# Antibody Fv mutants against the bacterial spore protein SP21

The target is spore protein SP21: MRYRRLTYTYTVTTSLPPWETFARPSVPPTHAWRPDADVFETREAYTVIVDLAGVTEDEVELLLYPNALVVQGARRPPRQEADGVYHVAGIRYGPFRLEVGFASAVVAERVTAHLERGMLRIELPKVGGAR

The starting Fv, numbered sequentially along each chain, is: VH: QVQLQQSDAELVKPGASVKISCKASGYKFIISLDHWVKQKPEQGLEWIGYIKQDSGKTKYNEKFKGKATLTADKSSSTAYMQLNSLTSEDSAVYFCKMLSFPYWGQGTTLTVSS VL: DIVMTQSQKFMSTSLGNRVSVTCKASQNVDFFLAWFQQKPGQSPKTLIYSTSVRSSGVPDRFTGSGSGTDFTLTINNVQSEDLAEYFCQQAYSYPYTFGGGTKLEIK

The predicted pose of the binder on its target:
Amino acid sequence: MRYRRLTYTYTVTTSLPPWETFARPSVPPTHAWRPDADVFETREAYTVIVDLAGVTEDEVELLLYPNALVVQGARRPPRQEADGVYHVAGIRYGPFRLEVGFASAVVAERVTAHLERGMLRIELPKVGGAR
Amino acid sequence: QVQLQQSDAELVKPGASVKISCKASGYKFIISLDHWVKQKPEQGLEWIGYIKQDSGKTKYNEKFKGKATLTADKSSSTAYMQLNSLTSEDSAVYFCKMLSFPYWGQGTTLTVSS
Amino acid sequence: DIVMTQSQKFMSTSLGNRVSVTCKASQNVDFFLAWFQQKPGQSPKTLIYSTSVRSSGVPDRFTGSGSGTDFTLTINNVQSEDLAEYFCQQAYSYPYTFGGGTKLEIK
Repeated sequence: MRYRRLTYTYTVTTSLPPWETFARPSVPPTHAWRPDADVFETREAYTVIVDLAGVTEDEVELLLYPNALVVQGARRPPRQEADGVYHVAGIRYGPFRLEVGFASAVVAERVTAHLERGMLRIELPKVGGAR
Repeated sequence: QVQLQQSDAELVKPGASVKISCKASGYKFIISLDHWVKQKPEQGLEWIGYIKQDSGKTKYNEKFKGKATLTADKSSSTAYMQLNSLTSEDSAVYFCKMLSFPYWGQGTTLTVSS
Repeated sequence: DIVMTQSQKFMSTSLGNRVSVTCKASQNVDFFLAWFQQKPGQSPKTLIYSTSVRSSGVPDRFTGSGSGTDFTLTINNVQSEDLAEYFCQQAYSYPYTFGGGTKLEIK
């Protein structure tokens, strides 16, 4: 049995106090950011959990292509006073996109998804998996 | 390839109703927002509203409340816009589009003529 | 409603030139600004969203910039297929609203 483990890499890039770091949260993005996600597999199904904290149901779309699941939308930054400064701006805002490919075929008509408390949970039954 | 296929052009009389369809192919909607846009040469583009195909939830531009009714059939991946009590001001090209994906329908020309 | 203004209705340029299409919002829309291209007889095509993010398949010669209320679509090395009308749209708050459009002609 082969599992594809999603591995993320994080780098601690500074030991400086946070207030010495200037953030530019109003700088327009050049690319869509990739949400953190888990992909879990059993013999019967895939489960995909996507961290979309702060995203509402009218800000995300989910399409199932023949060989891929695509999650796309945008996360809105909070409004801030014009004369304020960020000391730290580590939260990714703006457009996002996640693409997940599957080795086993899924039963598209039985795919379900729920966005609850900022977590998008997707269930994808495999062809020939469940009775 | 993803395509949004809209229904054919319509020629109708004032006072009638029309229902324009928008069918997706090349993928399956799981969570999808179908936005509708009106285009007139002299007035440009106007946002009508959206419908979520998965839940039937809608939101309308106040200008189009009572004029437009959005519905969806998830099983056929088809969204619909019904326009009521048509007048010459409703003559336009109507587009469906997705929220986050760069897919637009080809447009449906509506001509309201007495 | 947020009014989106494209002050230039028409622009004319030559192949290989650089052209800038401007768009002004009546109030702050952060970076929630999209650019659409509509070629004659066709439906609109999304070029840029969130001010500066190119849609898939859009050439690098299209760039978007700005923030808040003032936005610019820049087309470098203009090609003959760039003959089109260009619209901005804010997606900051409902109802979403569009600019009046700018028609680009290629000499």

All structures and binding changes described here are computational predictions, and none is an experimental measurement.

## The hypervariable loops of both chains

The first mutant, heavy G26S/light V53A, is a far poorer predicted binder than the parent sequence. Light Val53 rests against target Pro29 and His31, while heavy Gly26 has no consistent partner. Alanine offers less packing surface, and serine restricts a flexible backbone. However, the mutant cannot be placed reliably on the target, so both explanations are conjecture.

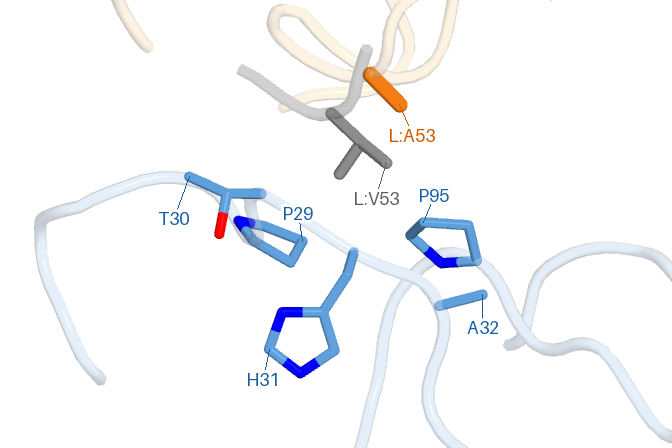
Light V53A near target Pro29 and His31, with the old side chain gray, the new one orange and target residues blue. These views use one predicted model apiece and draw its polar contacts as dashes; the text counts only contacts that most of the models share.

Heavy F101W/light Y92E leaves predicted binding about level. In CDR-H3, heavy Phe101 lies against target Glu61, Leu63, Val70 and Gln72, whereas the bulkier tryptophan finds no stable contact. In CDR-L3, light Glu92 trades tyrosine's hydrogen bond to target Arg79 for salt bridges with Arg76 and Arg79. Better charge pairing may offset the lost packing.

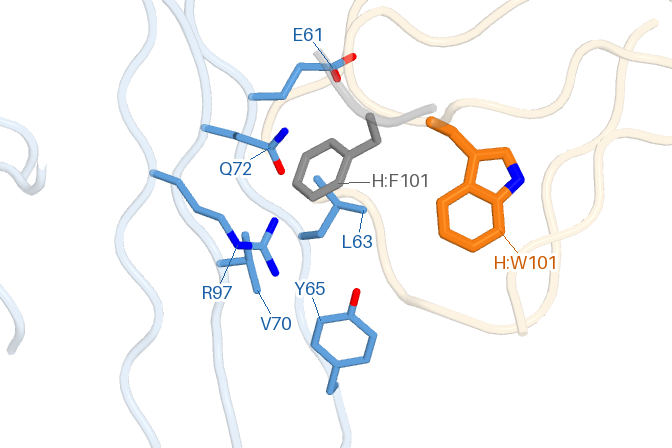
Heavy F101W with target Glu61, Leu63, Val70 and Gln72.

With heavy I31H/F101N, the modelled interaction gets much weaker. Heavy Ile31, in CDR-H1, contacts target Glu61, Leu62 and Ala113. Histidine keeps the backbone bond to Leu62 but shifts toward Val60 and Glu57, hydrogen-bonding to the latter's backbone. Heavy Asn101 retains none of phenylalanine's packing. Both mutations put polar groups in place of hydrophobic ones, which plausibly accounts for the decline.

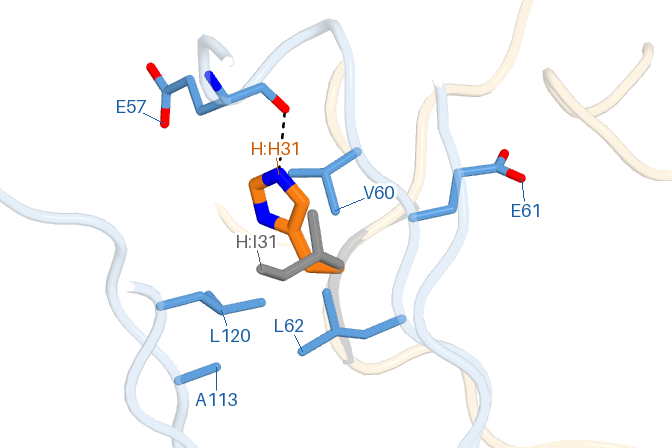
Heavy I31H with target Glu57, Val60, Leu62 and Ala113.

The calculation strongly disfavors heavy K52Y/S100R. Heavy Tyr52 still touches target Glu57 but lacks lysine's hydrogen bond to its backbone. Heavy Arg100 extends beyond serine's reach to target Glu59 and Gly73, yet forms no salt bridge with the nearby acids, and heavy Leu99 loses its hold on Glu61. Crowding in an unpaired charge may be costly, although the two mutations cannot be separated.

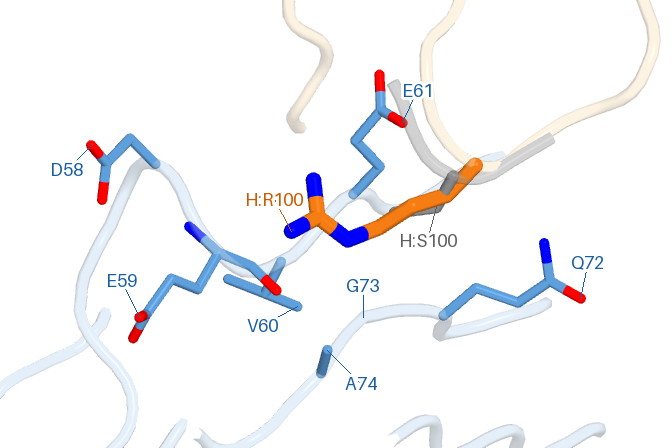
Heavy S100R with target Glu59, Glu61, Gln72 and Gly73.

Heavy F101W/light Y92R is a poorer predicted binder. The tryptophan again fails to engage, and light Arg92 brings a positive charge close to target Arg76 and Arg79. This mutant differs from F101W/Y92E only at light position 92, so glutamate is preferred to arginine there, presumably for electrostatic reasons.

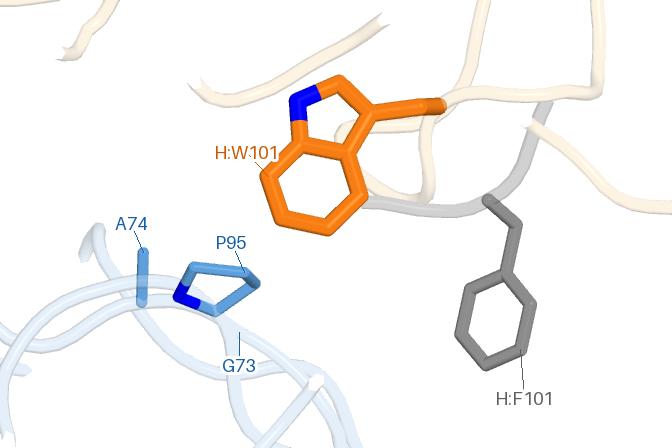
Heavy F101W, with the old binder laid onto the new pose, near target Gly73, Ala74 and Pro95.

## The target's proline-rich and acidic loops

The modelled interaction weakens sharply with light F31M/V53H. Light Met31 keeps phenylalanine's contacts with target Pro77 and Gly94, and light His53 touches target His31 and Pro95, but both give up Pro29. Heavy Phe101 also loses target Glu61 and Leu63, suggesting that altered light-chain packing unsettles the wider interface.

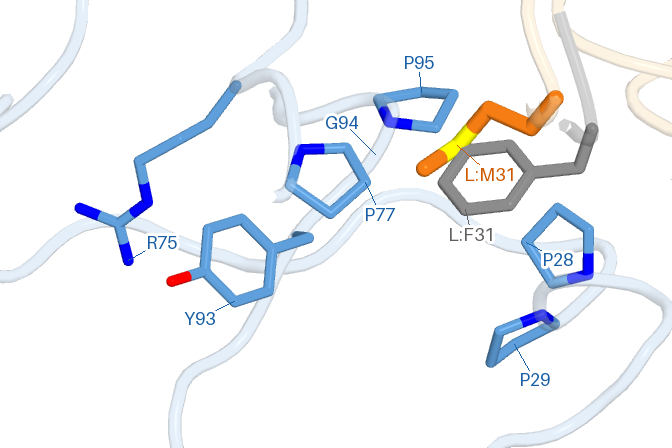
Light F31M with target Pro29, Pro77 and Gly94.

Heavy L33N/light A91T makes little difference to the prediction. Like leucine, heavy Asn33 lies against target Asp58 and Glu61 and bonds to Glu61 through its backbone; it also adds a hydrogen bond to the Asp58 backbone. Light Thr91 preserves alanine's main-chain bond to target Arg76. Similar size may let asparagine substitute for leucine.

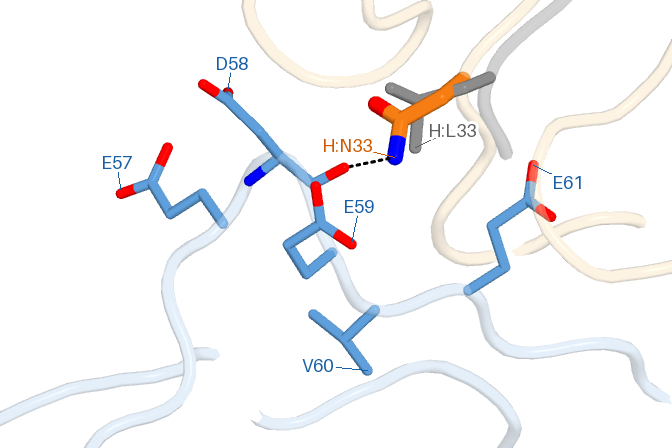
Heavy L33N with target Asp58 and Glu61.

Heavy K52H/light S52A is a better predicted binder and becomes the parent sequence. Heavy His52 stays against target Glu57 without lysine's hydrogen bond. Light Ala52, in CDR-L2, exchanges serine's bond to the backbone of target Pro29 for packing against Pro28, while light Val53 releases Pro29. A methyl group may suit the proline surface, but the contacts do not clearly explain the gain or assign it to either mutation.

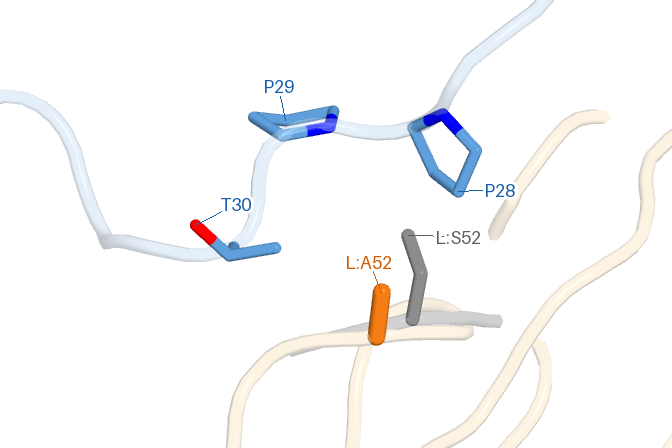
Light S52A with target Pro28, Pro29 and Thr30.

## CDR-H1 and its partner loops

Predicted binding is essentially unchanged by heavy K28T/light Y92D. Heavy Thr28 reproduces lysine's backbone pairing with target Leu64 and its contact with Ala108. Light Asp92 forms salt bridges with target Arg76 and Arg79, but light Tyr96 loses a hydrogen bond it makes to Arg76 in the parent sequence. Once again, a mutant with an acid here brings no net gain.

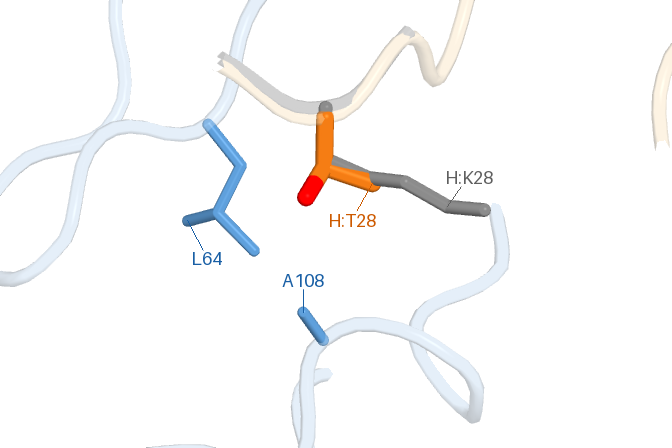
Heavy K28T with target Leu64 and Ala108.

Heavy L33H/light A52H is heavily disfavored by the calculation. Heavy His33 keeps the backbone bond to target Glu61 but not leucine's packing against it, and light His52 adds target Thr30 to alanine's contact with Pro28. Elsewhere, heavy Tyr50, heavy Leu99 and light Tyr49 lose packing against target Asp58, Glu59 and Pro95, respectively. The rigid rings may be displacing their neighbors.

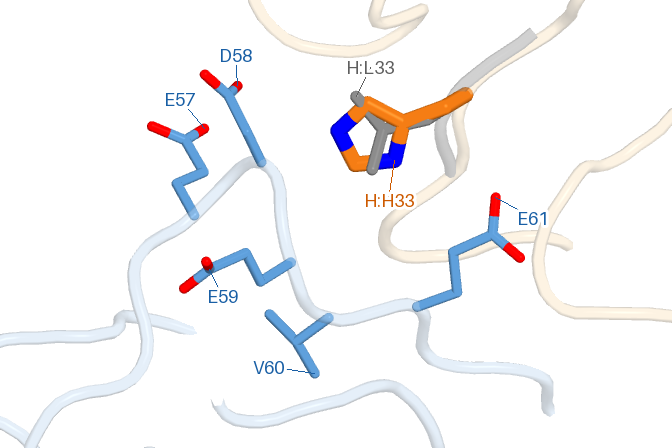
Heavy L33H with target Asp58, Glu59 and Glu61.

Heavy I31V/F101L yields a poorer predicted binder. Heavy Val31 holds target Leu62 but no longer reaches Glu61 or Ala113. Heavy Leu101 gains a backbone bond to target Glu61 while losing Val70. Both replacements are hydrophobic but smaller, which suggests that filling the available space matters as well as polarity.

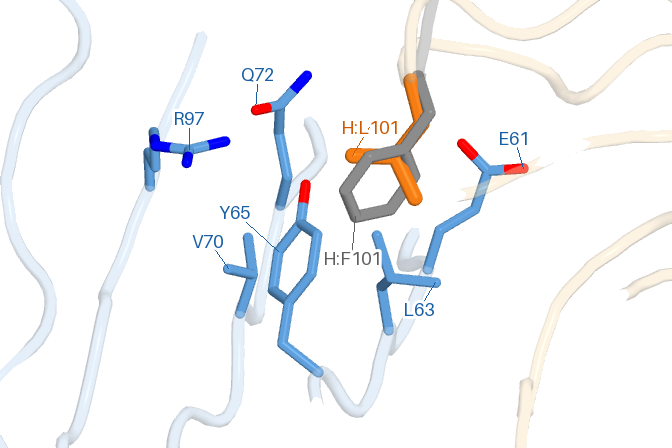
Heavy F101L with target Glu61, Leu63, Val70 and Gln72.

For heavy L33S/light Y96S, the modelled interaction gets weaker. Heavy Ser33 only grazes target Glu61, without leucine's backbone bond or its contact with Asp58. Light Ser96 lacks tyrosine's hydrogen bond to target Arg76, and heavy Lys57 switches its salt bridge from target Glu57 to Asp58. Serine is probably too short at one or both positions.

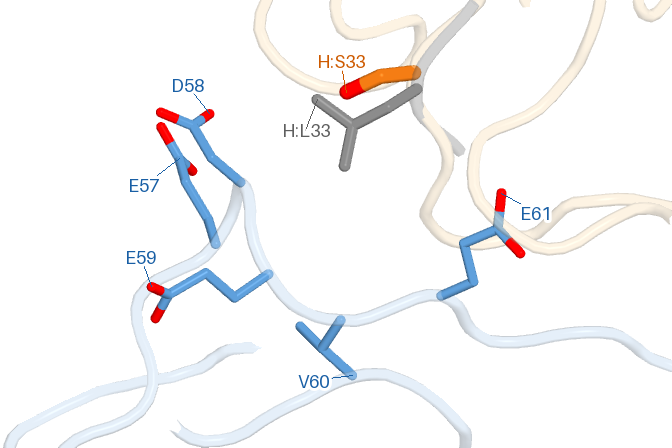
Heavy L33S with target Asp58 and Glu61.

## The target strands around Glu61

The calculation favors heavy L99R/S100F, which becomes the parent sequence. Heavy Arg99 keeps the backbone bond to target Glu61 but sheds leucine's packing and forms no salt bridge. Where serine packed only against target Gln72, heavy Phe100 spreads across Glu59, Val60, Glu61, Gln72, Gly73 and Ala74. This broad cover is the likeliest source of the gain, despite lost hydrogen bonds to target Gln72 and, from light Tyr96, to Arg76. Neither mutation is tested alone, but the contrast with the S100R mutant suggests that bulk is acceptable here as an uncharged ring.

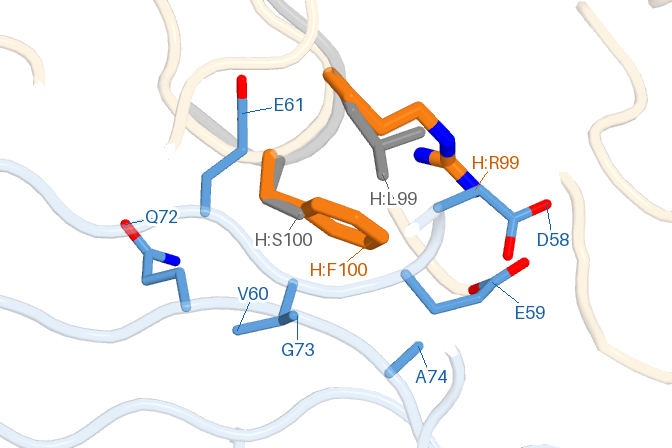
Heavy L99R/S100F with target Glu59, Glu61, Gln72, Gly73 and Ala74.

Heavy K28T/I31M is neither favored nor disfavored. Heavy Thr28 again preserves lysine's contacts. Heavy Met31 retains target Leu62 and Ala113 and exchanges Glu61 for Leu120, so a long hydrophobic chain appears able to stand in for isoleucine.

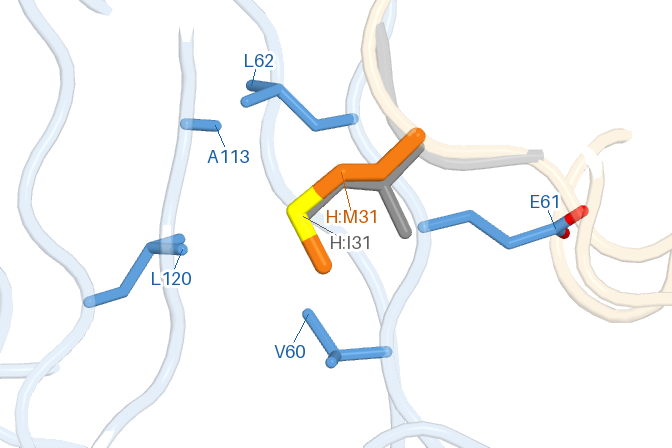
Heavy I31M with target Leu62, Ala113 and Leu120.

## The interface as a whole

The best design carries heavy K52H/L99R/S100F and light S52A, and is a better predicted binder than the starting Fv.

Its sequence is: VH: QVQLQQSDAELVKPGASVKISCKASGYKFIISLDHWVKQKPEQGLEWIGYIHQDSGKTKYNEKFKGKATLTADKSSSTAYMQLNSLTSEDSAVYFCKMRFFPYWGQGTTLTVSS VL: DIVMTQSQKFMSTSLGNRVSVTCKASQNVDFFLAWFQQKPGQSPKTLIYSTAVRSSGVPDRFTGSGSGTDFTLTINNVQSEDLAEYFCQQAYSYPYTFGGGTKLEIK

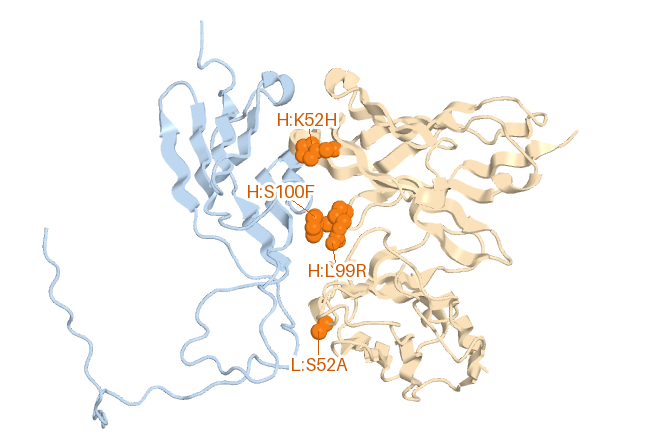
The whole final complex, with the target pale blue, the binder pale orange and side chains that differ from the start as orange spheres.

The predictions favor a binder built around the target strand from Val60 to Tyr65. Heavy positions 28, 30 and 31 pair with its backbone, and heavy positions 33, 99 and 100 direct main-chain bonds to Glu61. Heavy 28 accepts lysine or threonine, heavy 31 suits isoleucine or methionine, and heavy 33 suits a medium-sized residue such as leucine or asparagine. Phenylalanines at heavy 100 and 101 cover this strand and its neighbor around Gln72.

At the edges, the favored design sets heavy His52 and Lys57 against target Glu57, and nonpolar light Phe31, Ala52 and Val53 against the loop from target Ser26 to His31. Light 92, facing target Arg76 and Arg79, tolerates tyrosine or an acid.

The calculations argue most directly against arginine at light 92. Because mutations come in pairs, the other cautions are less certain: avoid replacing heavy Phe101, shortening heavy 31 or 33, placing tyrosine at heavy 52 or arginine at heavy 100, and introducing histidine at heavy 31 or 33 or at light 52 or 53.